Mutations in a minibinder against a Chitinophaga cAMP-binding domain

The starting design was an 80-residue minibinder, with two helices and a short terminal loop, modelled against a mostly helical face of its target. That target was a Chitinophaga cAMP-binding domain, of the kind found in CRP and the regulatory subunits of cAMP-dependent protein kinases.

Target sequence: MDEITAFLQTKAGPSFQPDGPEWAGLIDSAEVRTYKKNAIILKRGKRSEEVLLITAGIVASEFSAEDKTVIGRFFPPGTLCTNFDSLLTQVPSRFQIISITPCTVISIPAVEFLRHYYRSNGPGVLFRKMILEIMAEDIWLTDMKLLYSKEEMVYQLREHYPDIIRLVPYKYIAMYLGITAEAYSRILKKSRHKT

Starting design: MKGMSKAGLIALNAERRRIFNAVKAEYEGQFADDDEIVALEQADQSEEEREETAKFARKLAKKFAKTDKKLIRLIKKFPF

Co-folded model of the target and the binder:
Amino acid sequence: MDEITAFLQTKAGPSFQPDGPEWAGLIDSAEVRTYKKNAIILKRGKRSEEVLLITAGIVASEFSAEDKTVIGRFFPPGTLCTNFDSLLTQVPSRFQIISITPCTVISIPAVEFLRHYYRSNGPGVLFRKMILEIMAEDIWLTDMKLLYSKEEMVYQLREHYPDIIRLVPYKYIAMYLGITAEAYSRILKKSRHKT
Amino acid sequence: MKGMSKAGLIALNAERRRIFNAVKAEYEGQFADDDEIVALEQADQSEEEREETAKFARKLAKKFAKTDKKLIRLIKKFPF
């Protein structure tokens, strides 16, 4: 079973029918791609022409204004990544998508994604489900960032996103949290002593 | 979101949550589950049954199109 089929089987479960015309068309259009660490996958100012399914490594959205860099969110394995506003409305992207680690992705052309997105078929149901999952997570993470201490936020990231804590360099996590790398390091040391 | 207070950001995220819950409820109420999809594909194909199957499929597509518009509105409130 190739990487594309394996990912779709895991995410779609029993509704995945690889020999059905809708799933076969999606699989035929998809490509496996690899990126080195720190590669630009979507450059700021470009339109999104693909949707990424992350199979290995960590991808992030990054905003840059003059000399300021901000991490919007991380995309660990099993998640869907693109600039959805650009994908759906064809506006230039306000952020870039970068590889934080060496990563492997499944690339689905925008046209093929949109062909299913509006339909009541297996791929369309999966895509909308994955989008809703990302939105639910973003709402939750935003509440955590606004309402809780940085110590509690690090605890929650460790509990719910252990791959992010393990694989992402401290500087990017610190940028995401809006603190210094030194402050993040101190929080990690404190959490070790509490165990 | 430059210039917005912490209280304003909390209120914005609460509004995001409200819209998200409405969109999710519409998706969950409109999605055919796996058993329904299989049953639809296996339905008897008499002319009357074929017509009812097509009517049901059009109803599902219409529900998804409405939900998609709300989802696009919601996406524009997020930076992804």

All structures and outcomes here are model predictions, not experimental results.

The binder's first helix ran along the target from L146 and L147 to R128. Binder K6, L9 and I10 gathered around target L146, N13 and R17 made polar contacts with target D143, and F20 lay on the target's L132, M135, A136 and I139. From the second helix, L71, L74 and I75 converged on target M135, which also met F80 of the terminal loop. Each step changed one binder residue in the baseline, the best design up to that point.

K6->F, in the first helix, was computed to be unfavorable. The lysine had lain against target L146 and hydrogen-bonded to its backbone, whereas the variant could not be placed with confidence. Phenylalanine can cover a leucine, but its side chain donates no hydrogen bond, which may have been the cost.

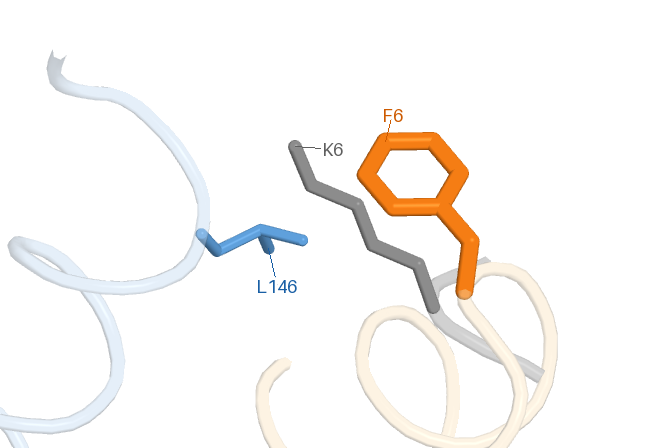
K6->F beside target L146, with the old side chain gray, the new one orange and target residues blue. Each close-up shows one of several predicted models, with close polar atoms joined by dashes; some don't hold up in repeat predictions, and the text doesn't count them.

With F20->Y, predicted binding was improved. The tyrosine covered the same target residues as the phenylalanine: L132, M135, A136 and I139. It kept an aromatic ring on this hydrophobic patch while adding a hydroxyl, though the unchanged contacts do not explain the gain. Y20 was carried forward in the new baseline.

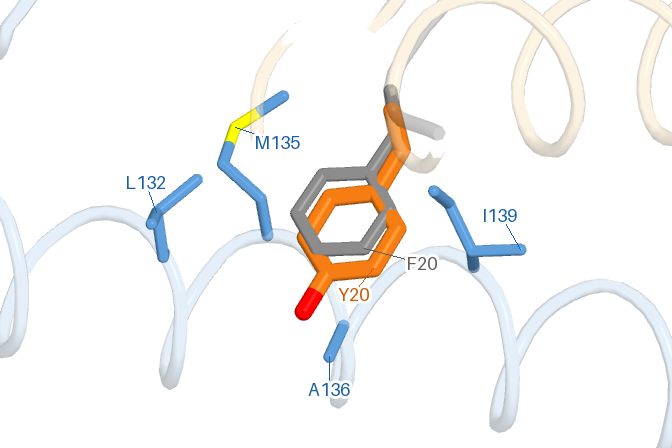
F20->Y with target L132, M135, A136 and I139.

E41->I, further along the first helix, was predicted to be strongly deleterious. The glutamate had made no consistent contact with the target, and the variant had no reliable pose, so the contacts offer no explanation. An indirect effect on the binder's own structure is possible.

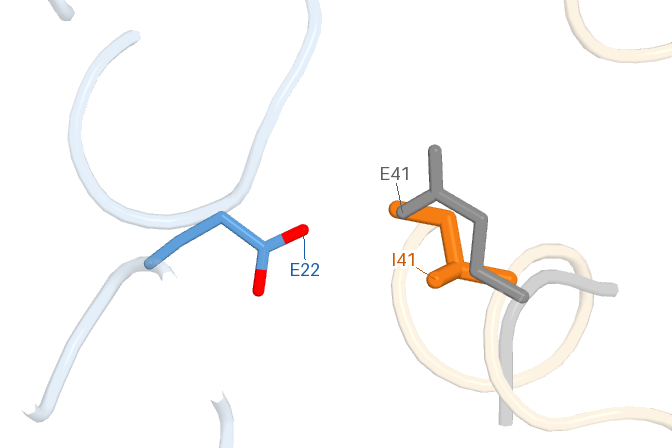
E41->I with target E22, the variant laid onto the earlier design's pose.

Predicted binding was reduced by V23->L. The first-helix valine had only grazed target L132, while the leucine reached M135 and the binder shifted. Binder I19 also picked up M135, but I75 lost it, and I10 came away from target L147. The larger side chain seems to have bought local packing at the expense of the fit elsewhere.

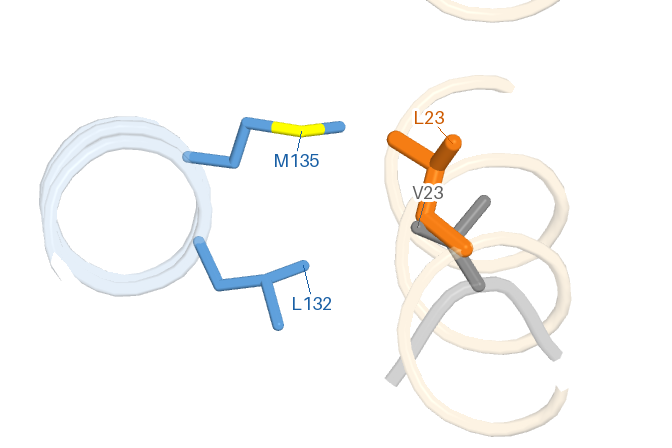
V23->L with target L132 and M135.

Y20->E was computed to be highly unfavorable. Where the tyrosine had covered target L132, M135, A136 and I139, the glutamate gave no dependable placement. It removed the ring and brought a charge to a nonpolar surface. Since phenylalanine and tyrosine both sat there, the patch probably needs a broad hydrophobic face.

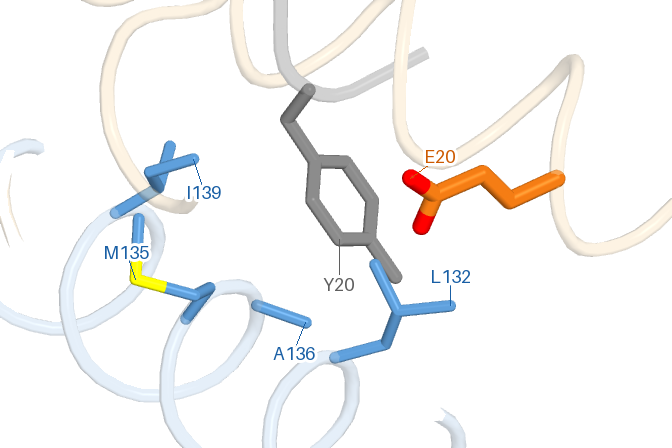
Y20->E with target L132, M135, A136 and I139, the variant laid onto the earlier design's pose.

At the binder's C-terminus, F80->R was predicted to be deleterious. The phenylalanine had nestled against target F84, I134 and M135. The arginine lay against target F63 and F95 instead, in a shifted pose. Binder K6 regained its packing on target L146, which had lapsed in the Y20 baseline, but this apparently did not make up for vacating a hydrophobic site poorly suited to a charge.

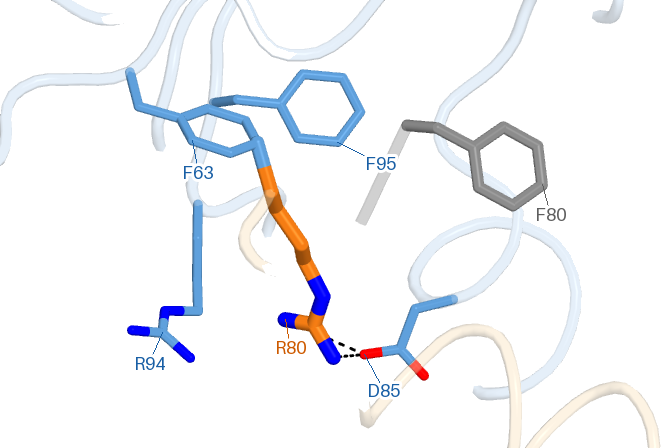
F80->R with target F63, D85, R94 and F95, the old binder laid onto the new pose.

L9->F reduced predicted binding. Both side chains rested on target L146 from the first helix, so the larger ring found no new partner. Binder K6 again packed against L146, while binder D68 lost a hydrogen bond to target Y118. That distant loss may have contributed, but the local contacts do not account for the result.

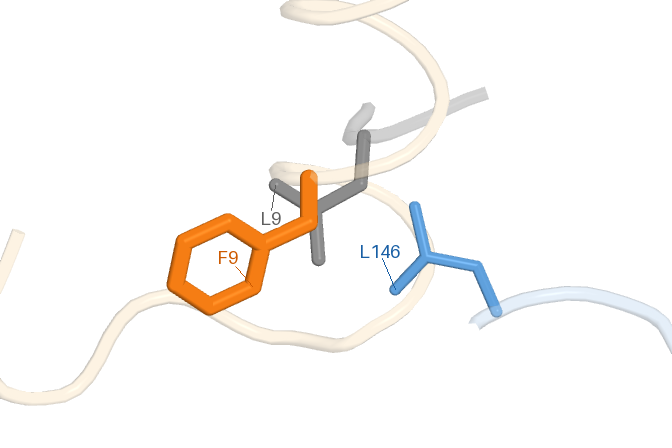
L9->F beside target L146.

In the terminal loop, F78->L was predicted to be severely deleterious. The phenylalanine had only brushed target D138 in the baseline, yet the leucine variant could not be docked with any certainty. So light a contact does not explain the loss. The ring may instead have supported the loop or its packing against the binder's helices.

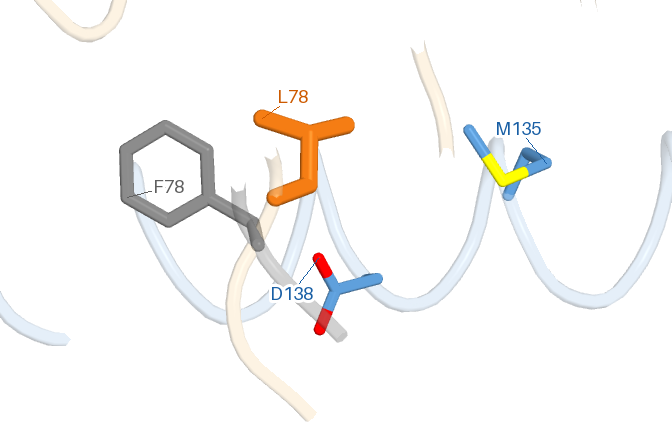
F78->L with target M135 and D138, the variant laid onto the earlier design's pose.

The second-helix mutation I72->R was computed to be unfavorable. Isoleucine had sat against target L88, and with arginine the binder's position became uncertain. A long, charged side chain was presumably a poor replacement in a contact between two aliphatic groups.

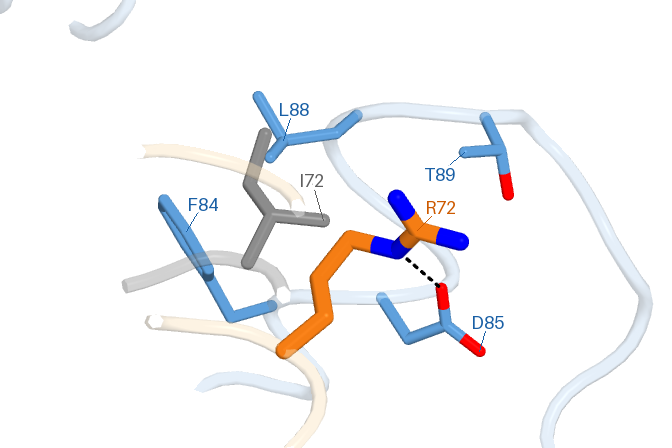
I72->R with target F84, D85, L88 and T89.

For K24->H, predicted binding was reduced. The lysine, a turn beyond Y20 on the first helix, had leaned on target L132, and the histidine variant yielded no trustworthy pose. Lysine can pack through its long methylene chain while leaving its charge in solvent, something a short, rigid imidazole may not reproduce.

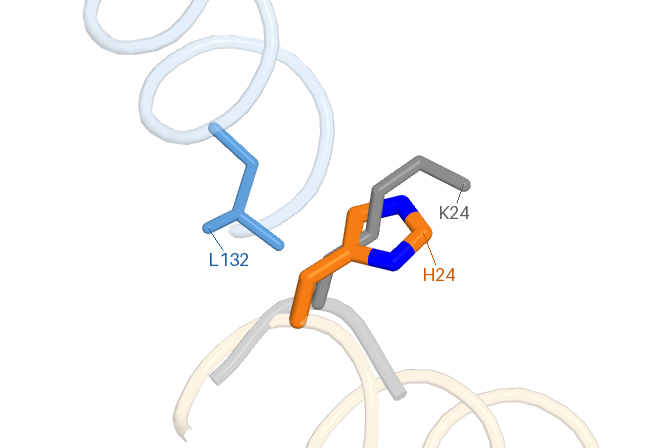
K24->H beside target L132.

P79->G, in the terminal loop, was predicted to be deleterious. The proline had made only a glancing contact with target F63, and the glycine variant had no well-defined placement. Proline restricts the backbone and glycine frees it, so the mutation may have loosened the loop that presents F80.

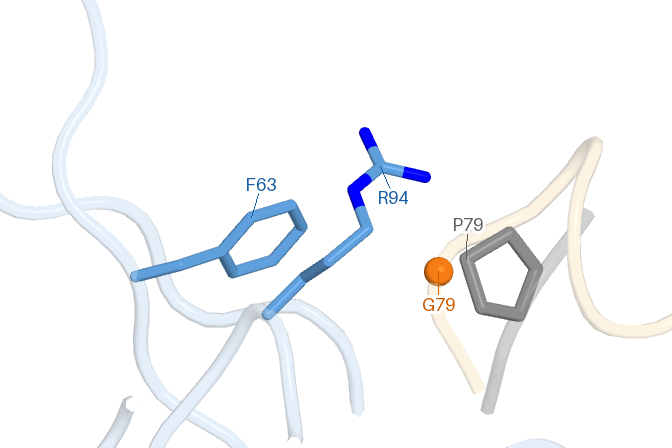
P79->G with target F63 and R94.

R16->V was computed to be unfavorable. In the baseline, this first-helix arginine formed a salt bridge with target D138, lay across I139 and hydrogen-bonded to T142. No convincing pose emerged with valine, which keeps some hydrophobic bulk but has neither the reach nor the chemistry for those polar interactions.

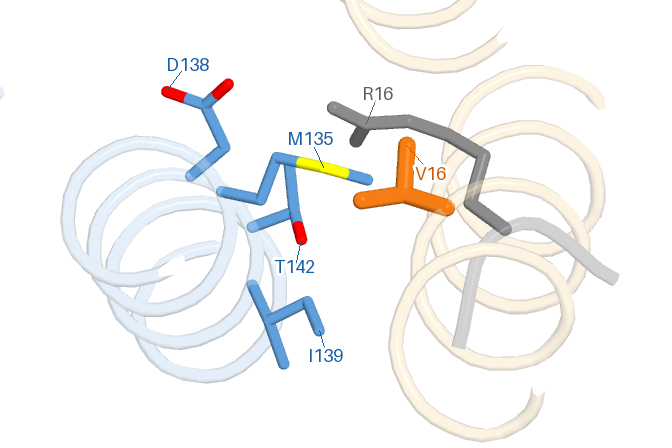
R16->V with target M135, D138, I139 and T142.

I75->Y also reduced predicted binding. From the second helix, the isoleucine had fitted against target F84 and M135, but the tyrosine left the arrangement unresolved. A long ring with a polar tip may be too much for a spot that a compact aliphatic side chain already filled.

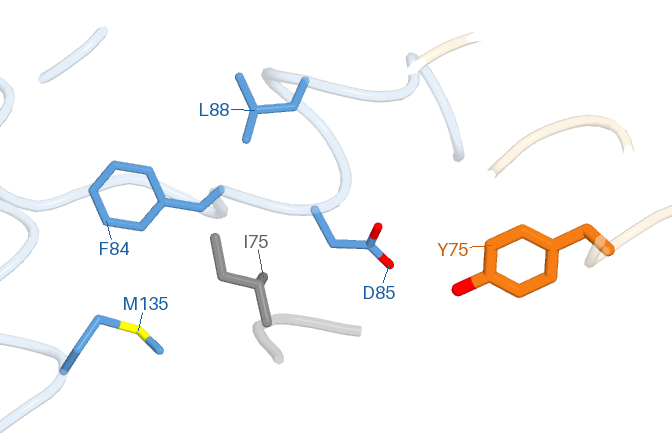
I75->Y with target F84, D85, L88 and M135, the variant laid onto the earlier design's pose.

K24->L was predicted to be deleterious. The lysine's packing on target L132 dwindled to a faint touch with leucine. Binder K6 packed on target L146 and binder K76 gained a salt bridge to target D85, without rescuing the design. Taken with the histidine result, this suggests that reach, and perhaps charge, mattered more here than hydrophobicity.

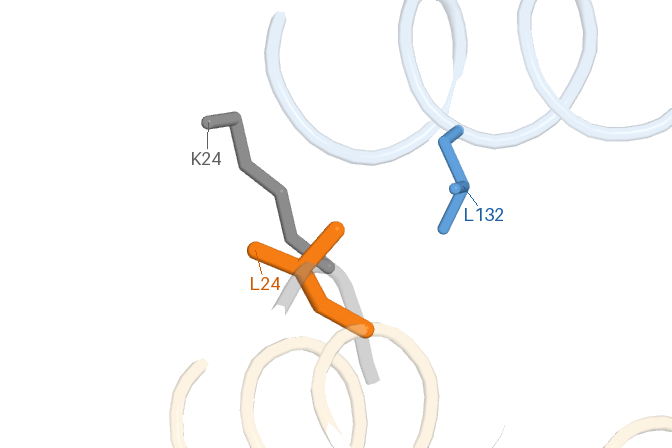
K24->L beside target L132.

With R16->S, predicted binding was sharply reduced. The arginine's contacts with target D138, I139 and T142 gave way to a complex that could not be modelled confidently. Like valine, serine is short and uncharged and cannot form the salt bridge. It also offers less nonpolar surface for I139, which might explain why it fared worse still.

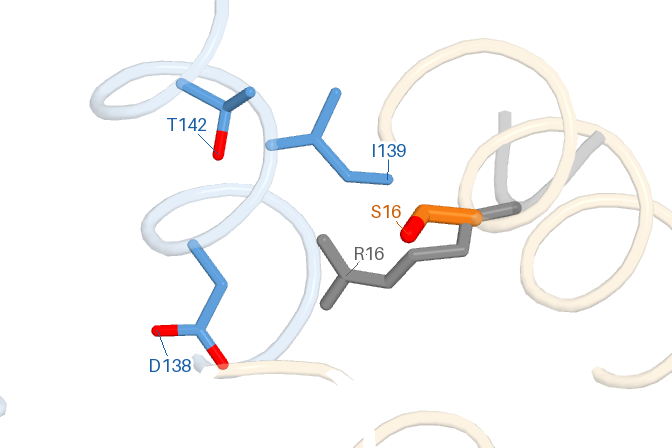
R16->S with target D138, I139 and T142.

D34->Y, in the first helix, was computed to be strongly favorable. Near target S15 in the starting design, the aspartate had come to lie against target S120 and V125 in the baseline, with a hydrogen bond to S120 and a salt bridge to R128. The tyrosine gave up those polar bonds but spread across S120, N121, G122 and V125, and hydrogen-bonded to the G122 backbone. A broad ring with a hydroxyl plausibly suits this turn, where glycine leaves the main chain accessible.

Elsewhere, binder K6 gained packing on target L146 and R16 on D138, and Y20 formed a hydrogen bond to the backbone of target L132. Binder F64 and D68 lost contact with target Y118. The gain may therefore reflect a resettling of the wider interface as well. Y34 was kept.

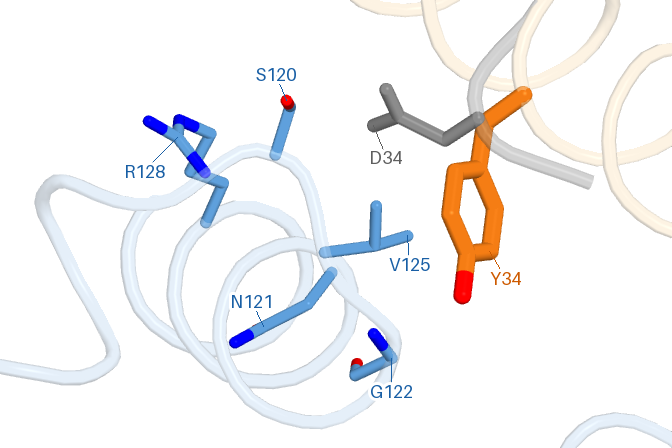
D34->Y with target S120, N121, G122, V125 and R128.

The best design overall was F20->Y + D34->Y. Its predicted binding was greatly improved over the start, and its interface was modelled with confidence.

Final design: MKGMSKAGLIALNAERRRIYNAVKAEYEGQFADYDEIVALEQADQSEEEREETAKFARKLAKKFAKTDKKLIRLIKKFPF

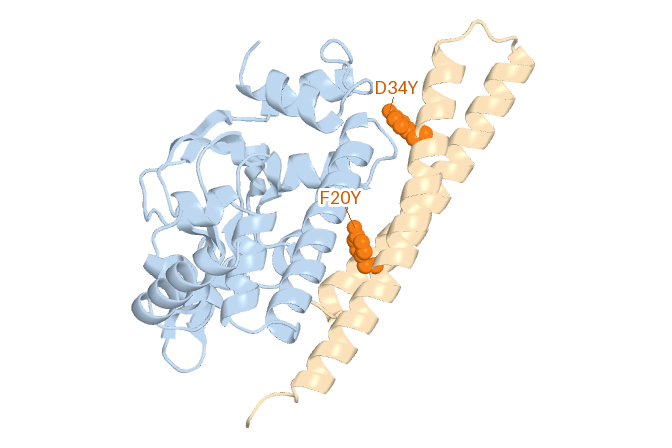
The whole final complex, with the target pale blue, the binder pale orange and the side chains that differ from the start as orange spheres.

For this target, the predictions favor a hydrophobic center bordered by well-placed polar contacts. Binder position 20 calls for an aromatic ring, preferably tyrosine, over target L132, M135, A136 and I139, and position 34 for a tyrosine against the target's turn from S120 to G122. Around target M135, the models favor a compact aliphatic residue at binder position 75 and phenylalanine at 80, alongside L71 and L74. At the borders, they favor binder R16 for target D138 and lysines at 6 and 24 for target L146 and L132. Binder N13 and R17 engaged target D143 in both the starting and final designs, but were never varied.

The predictions argue against charge at binder positions 20, 72 and 80, shorter side chains at 16 and 24, and extra bulk at 9, 23 and 75. They also favor retaining binder E41, F78 and P79, where replacements were computed to be unfavorable even though the original residues had little or no contact with the target in the baseline.